# Fitting an antibody Fv to an acidic patch on a putative Se/S carrier protein

This site sets aspartates beside a tryptophan and cysteines on a largely helical surface, so a binder must accommodate negative charge and nonpolar side chains at close quarters. The target is a putative Se/S carrier protein-like domain-containing protein from Eubacteriales. All structures and binding outcomes here are computed, not measured.

Target: MKQSRMILCRSQSEALLLSRKLSACGIDARLARPPRSPKVRSCSWGLEIETQASDWAADCLADMPPDVWSWEDGG

Starting Fv: VH: EVQLVESGPALVKPTQTLTLTCSFSGFSLSTDGIRVSWIRQPPGKALEWLALIFINESNVYITYSSSLKTRLTISKDTSKSQVVLTMTNMDPVDTATYYCARIERDPVTRKLYIDLWGRGTLVTVSS VL: QPVLTQPPSASGTPGQRVTISCSGSSSNIGANTVSWYQQVPGTAPKLLIYGNNKRPSGVPDRFSGSKSATSASLAISGLQSEDEADYYCAARDDSFPFRWVFGGGTKLTVL

The two are predicted to dock like this:
């Protein structure tokens, strides 16, 4: 069982924006490069959060268009 | 099967604290996440959102209307089937029907919406 | 003042099509989906439309919704006397996490 989970963002600037939104909801997110995979674009960045905060994070980011972020593990 | 029932006093004096309870039924002891909002409607006026609580097995997350947040406290009690709203320093302008409501997330768009309302409870604030 | 603007009233005769507008801003309707609620006086609001244009089970297909830019519209075709109610639009507003904003409501009269 994983203790942390990654949100994939399209760019570093979007990851920083989403990190600030998550912080406003009380979620600590660590900026990181995602693991290499066929689904990860070269400009992608990640935000690591605690797995138990997944649903709250999704609610916190619900304002964002669906294509701005996704779960690295496929959701 | 899920029902929301508000309970609390019908009459409150100015400056007193209002305590309202939202009870769920048709919900198992499982730890599926629940989103509950409190919303009020003054007589003949528009709906006003007050607060939201998200509850899962390990965590509770809360947010408040910015204009009212110094007066509001939302919590769950020791039972996972109840949510409590407390509002301090009541004033006659706070006379309203108070609703609890369930919030769902659309799995396609990920957007939140209110899908189920309780029947409401009228609270009158009067000397 | 409600954050979303609706006409305070609308009317129609049985069988007609009526539309109710809802005007917001880039931070609410522009960024979020719109939901619509029917409130018969003395009762709780009932969900009619969510996700701009989706009907939950049990809502007749004569109710439809749409959104364009920062505005939304509820349409009621084949108007019936039981449609006489107040109608509210609602959306989240991204100026503050989880903030919900509502229209002032439209009182629909069936003549």
């Amino acid at each position: 069982m994983k203790q942390s989970r990654m949100i994939l963002c399209r760019s570093q600037s979007e990851a920083l924006l989403l990190s600030r939104k998550l912080s406003a909801c009380g979620i600590d997110a660590r900026l990181a490069r995602p693991p290499r995979s066929p689904k990860v674009r070269s400009c992608s960045w990640g935000l690591e959060i605690e797995t138990q905060a997944s649903d709250w994070a999704a609610d916190c980011l619900a304002d964002m268009p669906p294509d701005v972020w996704s779960w690295e593990d496929g959701g | 099967e899920v029902q929301l029932v508000e309970s609390g006093p019908a009459l409150v004096k100015p400056t007193q604290t209002l305590t309202l309870t939202c009870s769920f039924s048709g919900f198992s002891l499982s730890t599926d996440g629940i989103r509950v909002s409190w919303i009020r409607q003054p007589p003949g006026k528009a709906l006003e959102w007050l607060a939201l609580i998200f509850i899962n097995e390990s965590n509770v997350y809360i947010t408040y209307s910015s204009s009212l947040k110094t007066r509001l406290t939302i919590s769950k009690d020791t039972s996972k089937s109840q949510v409590v709203l407390t509002m301090t320093n009541m004033d006659p302008v706070d006379t309203a029907t108070y609703y609890c409501a369930r919030i769902e997330r659309d799995p396609v768009t990920r957007k939140l919406y209110i899908d189920l309302w309780g029947r409401g409870t009228l609270v009158t604030v009067s000397s | 003042q409600p954050v979303l603007t609706q006409p305070p009233s609308a009317s129609g005769t049985p069988g007609q099509r009526v539309t109710i507008s809802c005007s917001g801003s880039s931070s609410n309707i522009g960024a979020n989906t719109v939901s619509w609620y029917q409130q018969v006086p003395g009762t709780a609001p009932k969900l009619l439309i969510y996700g701009n244009n989706k009907r939950p089970s049990g809502v007749p297909d004569r109710f439809s919704g749409s959104k364009s830019a920062t505005s939304a519209s509820l349409a009621i075709s084949g108007l019936q006397s039981e449609d006489e109610a107040d109608y509210y639009c609602a959306a989240r507003d991204d100026s503050f996490p989880f903030r919900w904003v509502f229209g002032g409501g439209t009182k629909l009269t069936v003549l």

HC and LC mark the antibody's heavy and light chains, each numbered sequentially. Every round applies one or more swaps to the reference, the best design up to that point.

## 1. HC L52R

HC L52, in CDR-H2, rests against target W56. With the starting design as reference, predicted affinity decreases after HC L52R. The variant has no reliable placement, but a long, charged side chain may suit this spot less than leucine. The leucine stays.

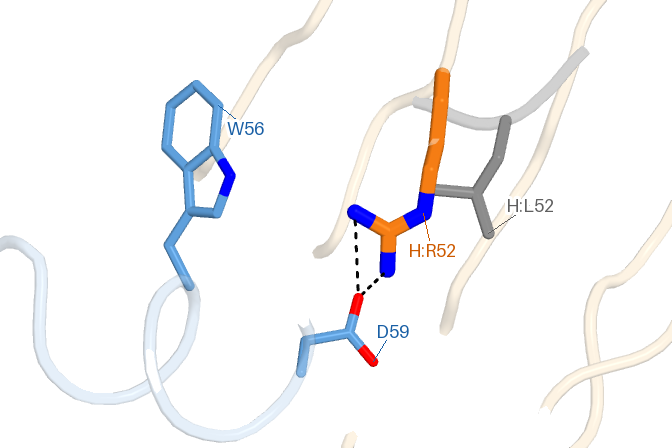
HC L52R beside target W56 and D59, with the old side chain gray, the new one orange and target residues blue. The close-ups each come from a single predicted structure, whose polar contacts are dashed; some don't hold up in repeat predictions, and the text doesn't count them.

## 2. HC Y61N

HC Y61, also in CDR-H2, lies against target W56. The Y61N variant is predicted to bind more avidly than the reference. Asparagine keeps that contact, and HC N59 gains a hydrogen bond to the backbone of target Q52, perhaps because the smaller residue lets the loop settle closer. The swap enters the reference.

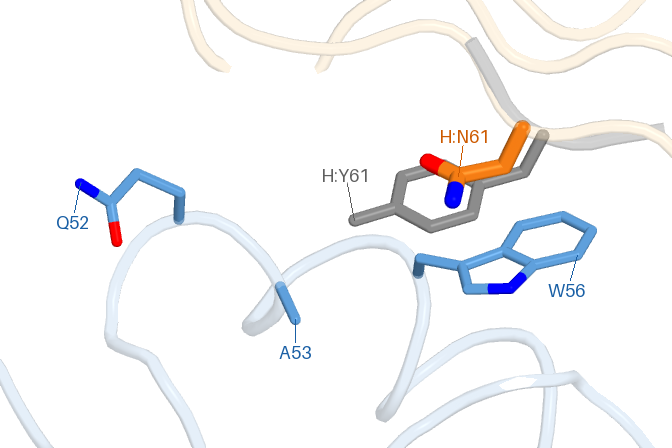
HC Y61N with target Q52, A53 and W56.

## 3. HC R35H

HC R35, in CDR-H1, presses against target D59 and forms a salt bridge with it. According to the prediction, the R35H variant binds far worse than the reference. Its position is uncertain, though histidine, shorter and mostly neutral, probably cannot replace the ion pair. Arginine is retained.

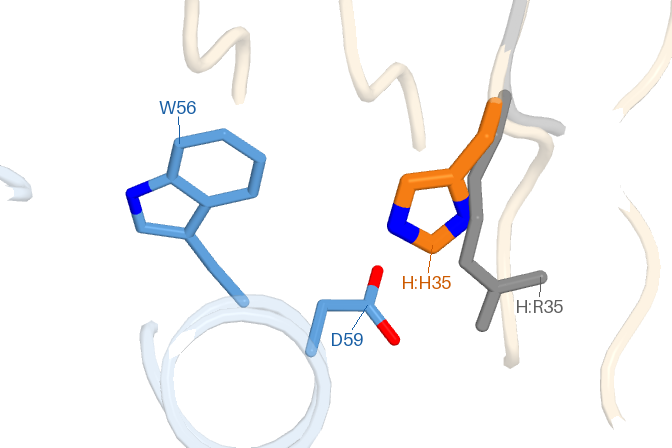
HC R35H, overlaid on the earlier design's pose, with target W56 and D59.

## 4. HC N61R, LC R92D and LC D94G

HC N61 touches target W56. In CDR-L3, LC R92 pairs with target D63, while LC D94 sits against that same aspartate despite their like charges. With all three swaps in place, predicted engagement is far worse than for the reference, and no dependable pose emerges. Turning LC R92 acidic could replace attraction with repulsion, but the effects cannot be separated. None is kept.

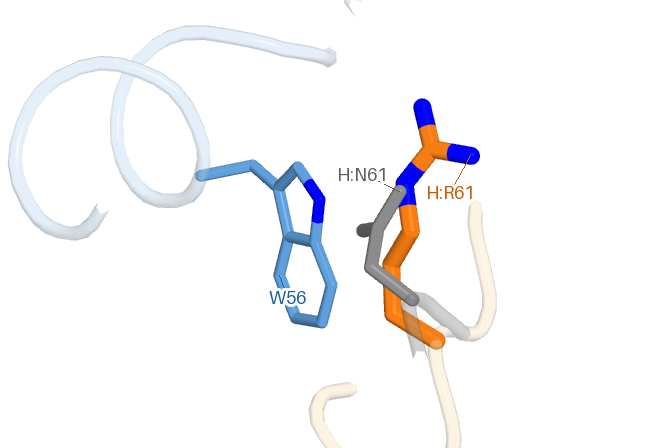
HC N61R with target W56.

## 5. HC K111Q

HC K111, in CDR-H3, hydrogen-bonds to the backbone of target A62 and D63. Grafting K111Q onto the reference leaves its predicted grip about unchanged. Glutamine keeps the bond to target A62, and HC R105 gains contact with target A58. Positive charge seems dispensable here. Lysine remains in the reference.

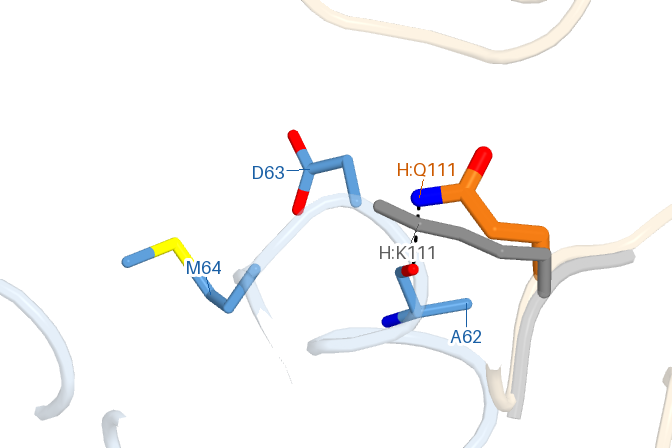
HC K111Q with target A62, D63 and M64.

## 6. LC D94K

LC D94 touches target D63, acid against acid. In predicted binding, D94K is a step backward from the reference. Lysine meets the aspartate without forming a salt bridge, and HC K111 loses its bond to the backbone of target D63. The longer side chain may disturb its neighbours enough to outweigh any relief of repulsion. It is dropped.

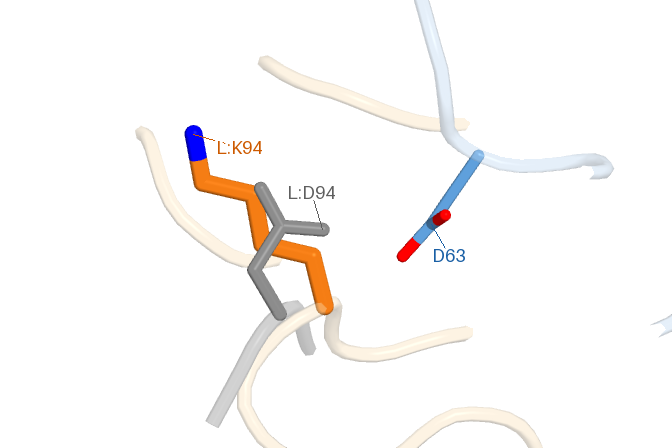
LC D94K with target D63.

## 7. HC S58T

HC S58, in CDR-H2, touches target Q52. Predicted affinity is roughly maintained after S58T. Threonine makes no lasting contact with the target, suggesting that the serine's contribution is small. The reference stands.

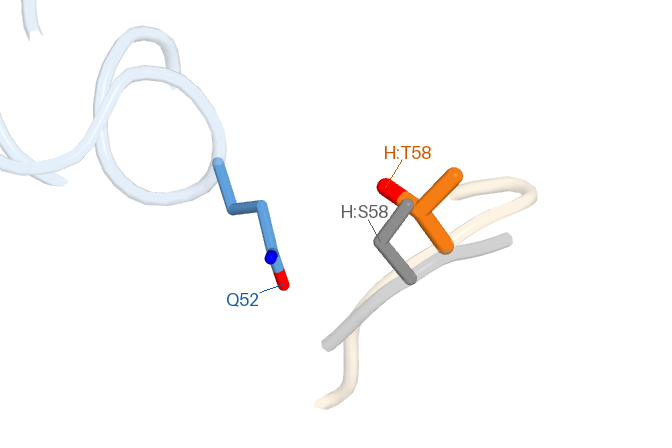
HC S58T with target Q52.

## 8. HC K111R

HC K111 still bonds to the backbone of target A62 and D63. The K111R variant is expected to bind more avidly than the reference. Arginine keeps the bond to target D63 and also lies against that residue, while the bond to target A62 goes. A better fit along this loop is plausible, but no salt bridge appears. The swap is carried forward.

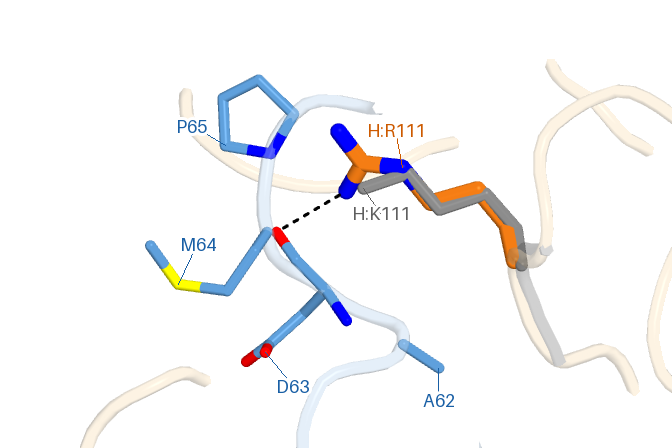
HC K111R with target A62, D63, M64 and P65.

## 9. HC R111M

HC R111 now leans on target D63 and bonds to its backbone. The prediction has R111M binding about as well as the reference. Methionine only grazes target A62 and D63, so the contacts do not explain the tie. Neither the charge nor the hydrogen bond looks essential. Arginine stays.

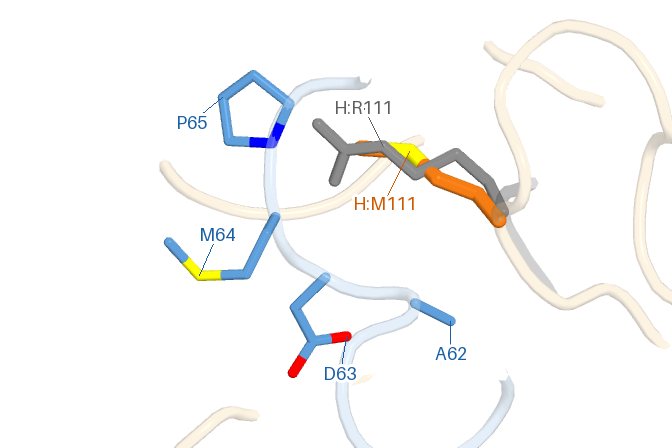
HC R111M with target A62, D63, M64 and P65.

## 10. LC F98V

LC F98, in CDR-L3, nestles among target C25, W56, D59 and C60. With F98V in place, modelled engagement is far worse than for the reference. Valine holds no consistent contact, and LC P97 leaves target C25, although LC R92 gains a bond to the backbone of target D59. Valine is probably too small to cover this largely nonpolar patch, and it is discarded.

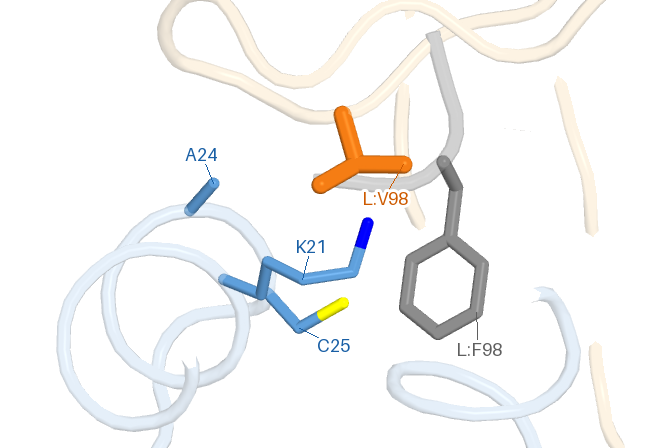
LC F98V with target K21, A24 and C25, the old binder overlaid on the new pose.

## 11. HC F54L, LC D94S and LC F98W

HC F54, in CDR-H2, lies against target D55 and W56. LC D94 is near the like charge of target D63, and LC F98 covers target C25, W56, D59 and C60. Grafting the three swaps onto the reference improves its predicted grip.

Leucine and tryptophan keep their predecessors' partners, serine hydrogen-bonds to target D63, and LC P97 loses contact with target C25. Trading repulsion for a hydrogen bond could help, as could the broader ring, but no swap can be credited alone. All three are adopted.

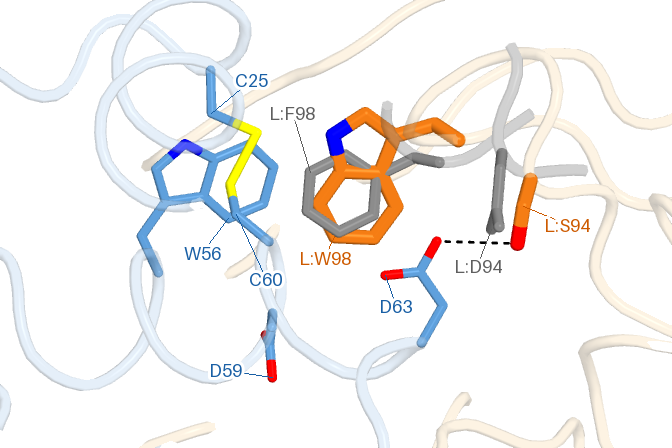
LC F98W and LC D94S with target C25, W56, D59, C60 and D63.

## 12. HC N56Y

HC N56, in CDR-H2, hydrogen-bonds to target D55. For predicted binding, N56Y is a large step backward from the reference. Tyrosine finds no stable partner, and HC N59 loses its bond to the backbone of target Q52. The bulky ring likely unsettles the loop's polar contacts. Asparagine is retained.

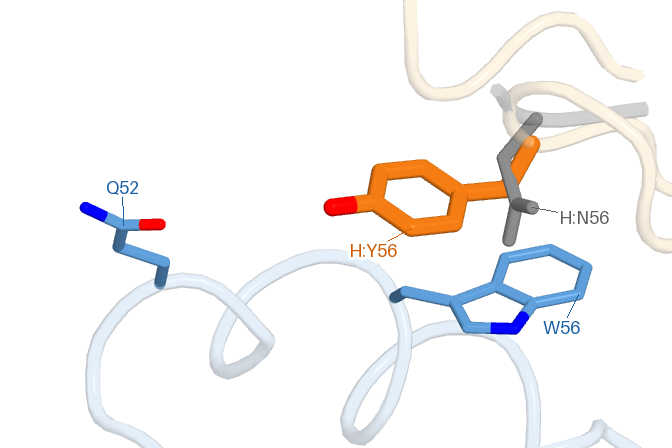
HC N56Y with target Q52 and W56, the old binder overlaid on the new pose.

## 13. HC L52W, HC N61D and HC R105H

HC L52 and HC N61 both touch target W56. HC R105, in CDR-H3, contacts target A58 and forms a salt bridge with target D59. Predicted affinity falls sharply below the reference after these swaps, and the complex cannot be modelled with confidence. Crowding, added negative charge and a lost ion pair are all possible causes. The set is dropped.

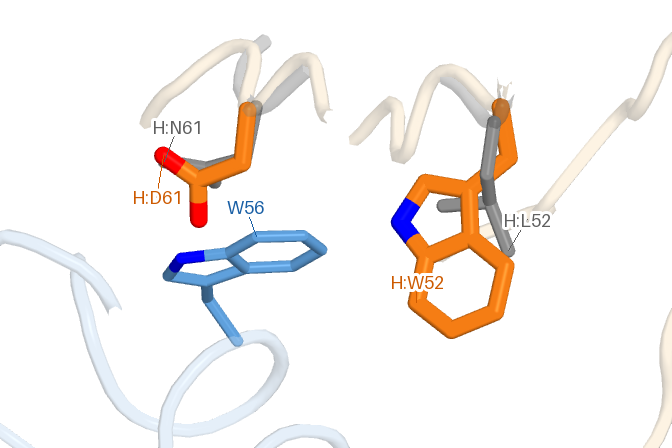
HC N61D and HC L52W, overlaid on the earlier design's pose, with target W56.

## 14. HC R110A

HC R110, in CDR-H3, lies along target P66 and W69 and bonds to their backbone. The R110A variant is predicted to bind less avidly than the reference. Alanine merely brushes target A62, and LC W98 loses target D59 and C60. LC R92 gains backbone bonds to those two residues, and LC F96 meets target A24. The arginine's reach probably helps hold the Fv in position, and it stays.

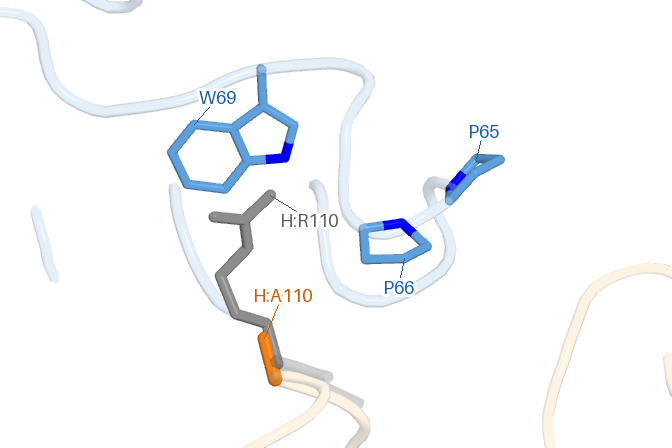
HC R110A with target P65, P66 and W69.

## 15. HC L52R, HC L54K and HC N61Y

All three original residues touch target W56, and HC L54 also meets target D55. The combined variant is predicted to bind far worse than the reference.

HC R52 and HC Y61 still touch target W56, HC K54 forms salt bridges with target D55 and D59, and HC R105 gains one with target D55. However, HC N56 and HC N59 lose their hydrogen bonds, and framework residue HC T63 leaves target W56. Extra ion pairs apparently cannot offset the disturbed fit. Rounds 1 and 2 already disfavor HC R52 and HC Y61, so the lysine's own effect is unknown. None is kept.

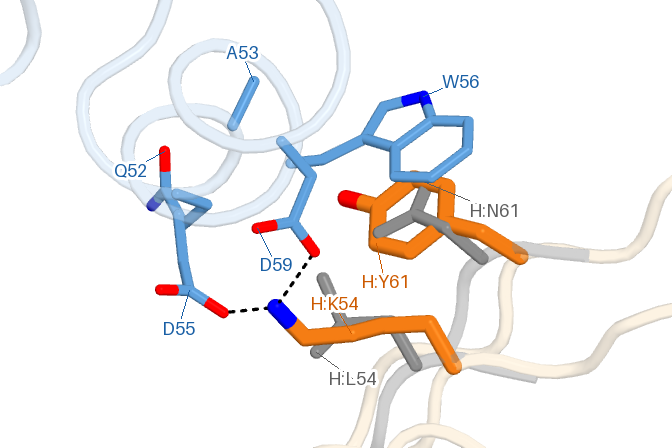
HC L54K and HC N61Y with target Q52, A53, D55, W56 and D59.

## 16. HC R35Y

HC R35 still lies against target D59 in a salt bridge. With R35Y in place, predicted engagement is far worse than for the reference, with no trustworthy pose. As with histidine, loss of a long, positive side chain is the likely cause. Arginine remains.

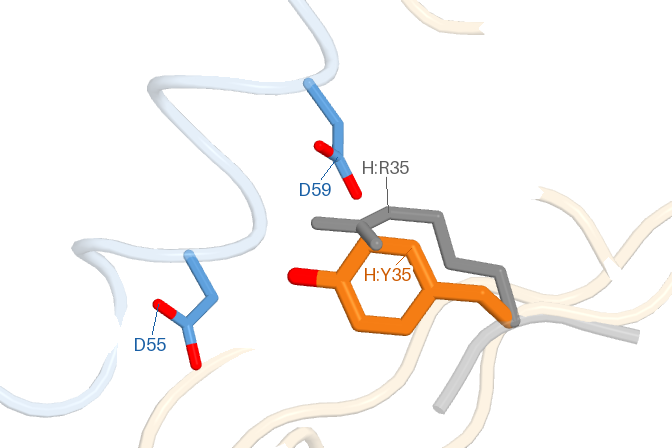
HC R35Y, overlaid on the earlier design's pose, with target D55 and D59.

## 17. HC L112A

HC L112, in CDR-H3, sits against target D59 and A62. Grafting L112A onto the reference greatly loosens its predicted grip. Alanine keeps no regular contact and probably leaves a gap, which a new bond from LC R92 to the backbone of target D59 does not make up for. Leucine stays.

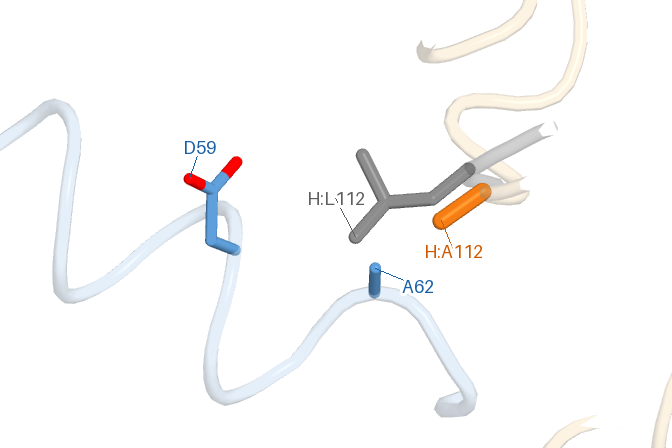
HC L112A with target D59 and A62.

## 18. HC V108Y

HC V108, in CDR-H3, only skims target P66. In predicted binding, V108Y is neither a gain nor a loss relative to the reference. Tyrosine makes no persistent contact, so this position seems peripheral. The reference is unchanged.

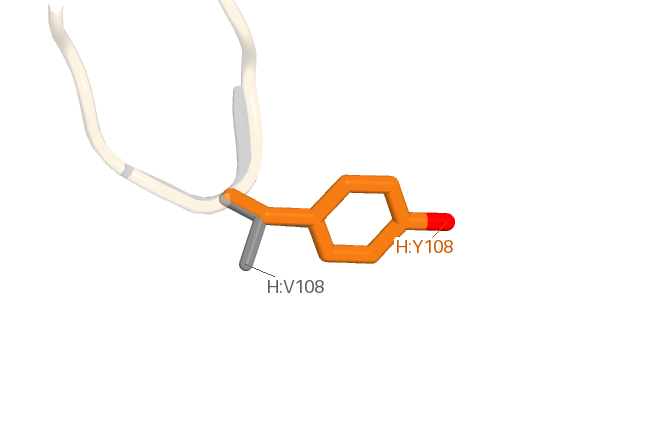
HC V108Y, with no target residue near enough to be drawn.

## The resulting design

The best design is the reference established in round 11, carrying HC F54L, Y61N and K111R with LC D94S and F98W. It is predicted to bind far better than the start, with moderate confidence in the modelled interface.

Final Fv: VH: EVQLVESGPALVKPTQTLTLTCSFSGFSLSTDGIRVSWIRQPPGKALEWLALILINESNVNITYSSSLKTRLTISKDTSKSQVVLTMTNMDPVDTATYYCARIERDPVTRRLYIDLWGRGTLVTVSS VL: QPVLTQPPSASGTPGQRVTISCSGSSSNIGANTVSWYQQVPGTAPKLLIYGNNKRPSGVPDRFSGSKSATSASLAISGLQSEDEADYYCAARDSSFPWRWVFGGGTKLTVL

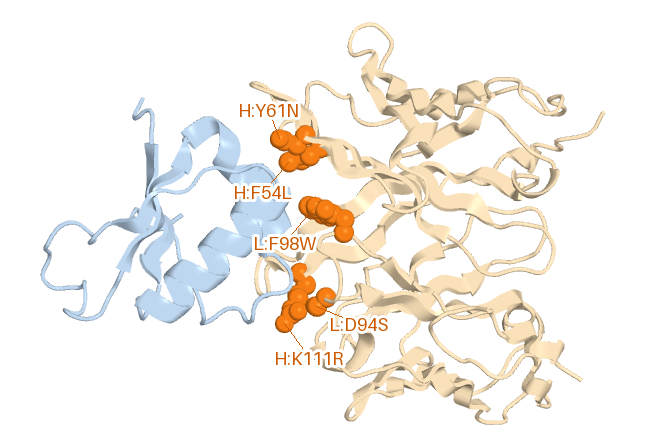
The final complex, with the target pale blue, the binder pale orange and side chains that differ from the start as orange spheres.

## What this target wants

The predictions favor arginine at HC 35 to pair with target D59, leucine at HC 112 beside it, and a large aromatic at LC 98 over target C25, W56 and C60. HC R105 also pairs with target D59, though it is never tested alone. The long HC R110 extends the interface to target P66 and W69.

Around target D55 and W56, they favor leucine at HC 52 and small polar residues in the rest of that loop, notably asparagine at HC 56 and HC 61. Near target D63, arginine or methionine serves at HC 111. HC L54 and LC S94 fit well but are supported only as part of a combination. HC 58 and HC 108 tolerate the swaps tried.

The predictions argue against shrinking LC 98, HC 110 or HC 112, replacing HC R35, or putting tyrosine at HC 56 or HC 61. They also discourage adding positive charge simply because the site is acidic: arginine at HC 52 and lysine at LC 94 each weaken modelled binding.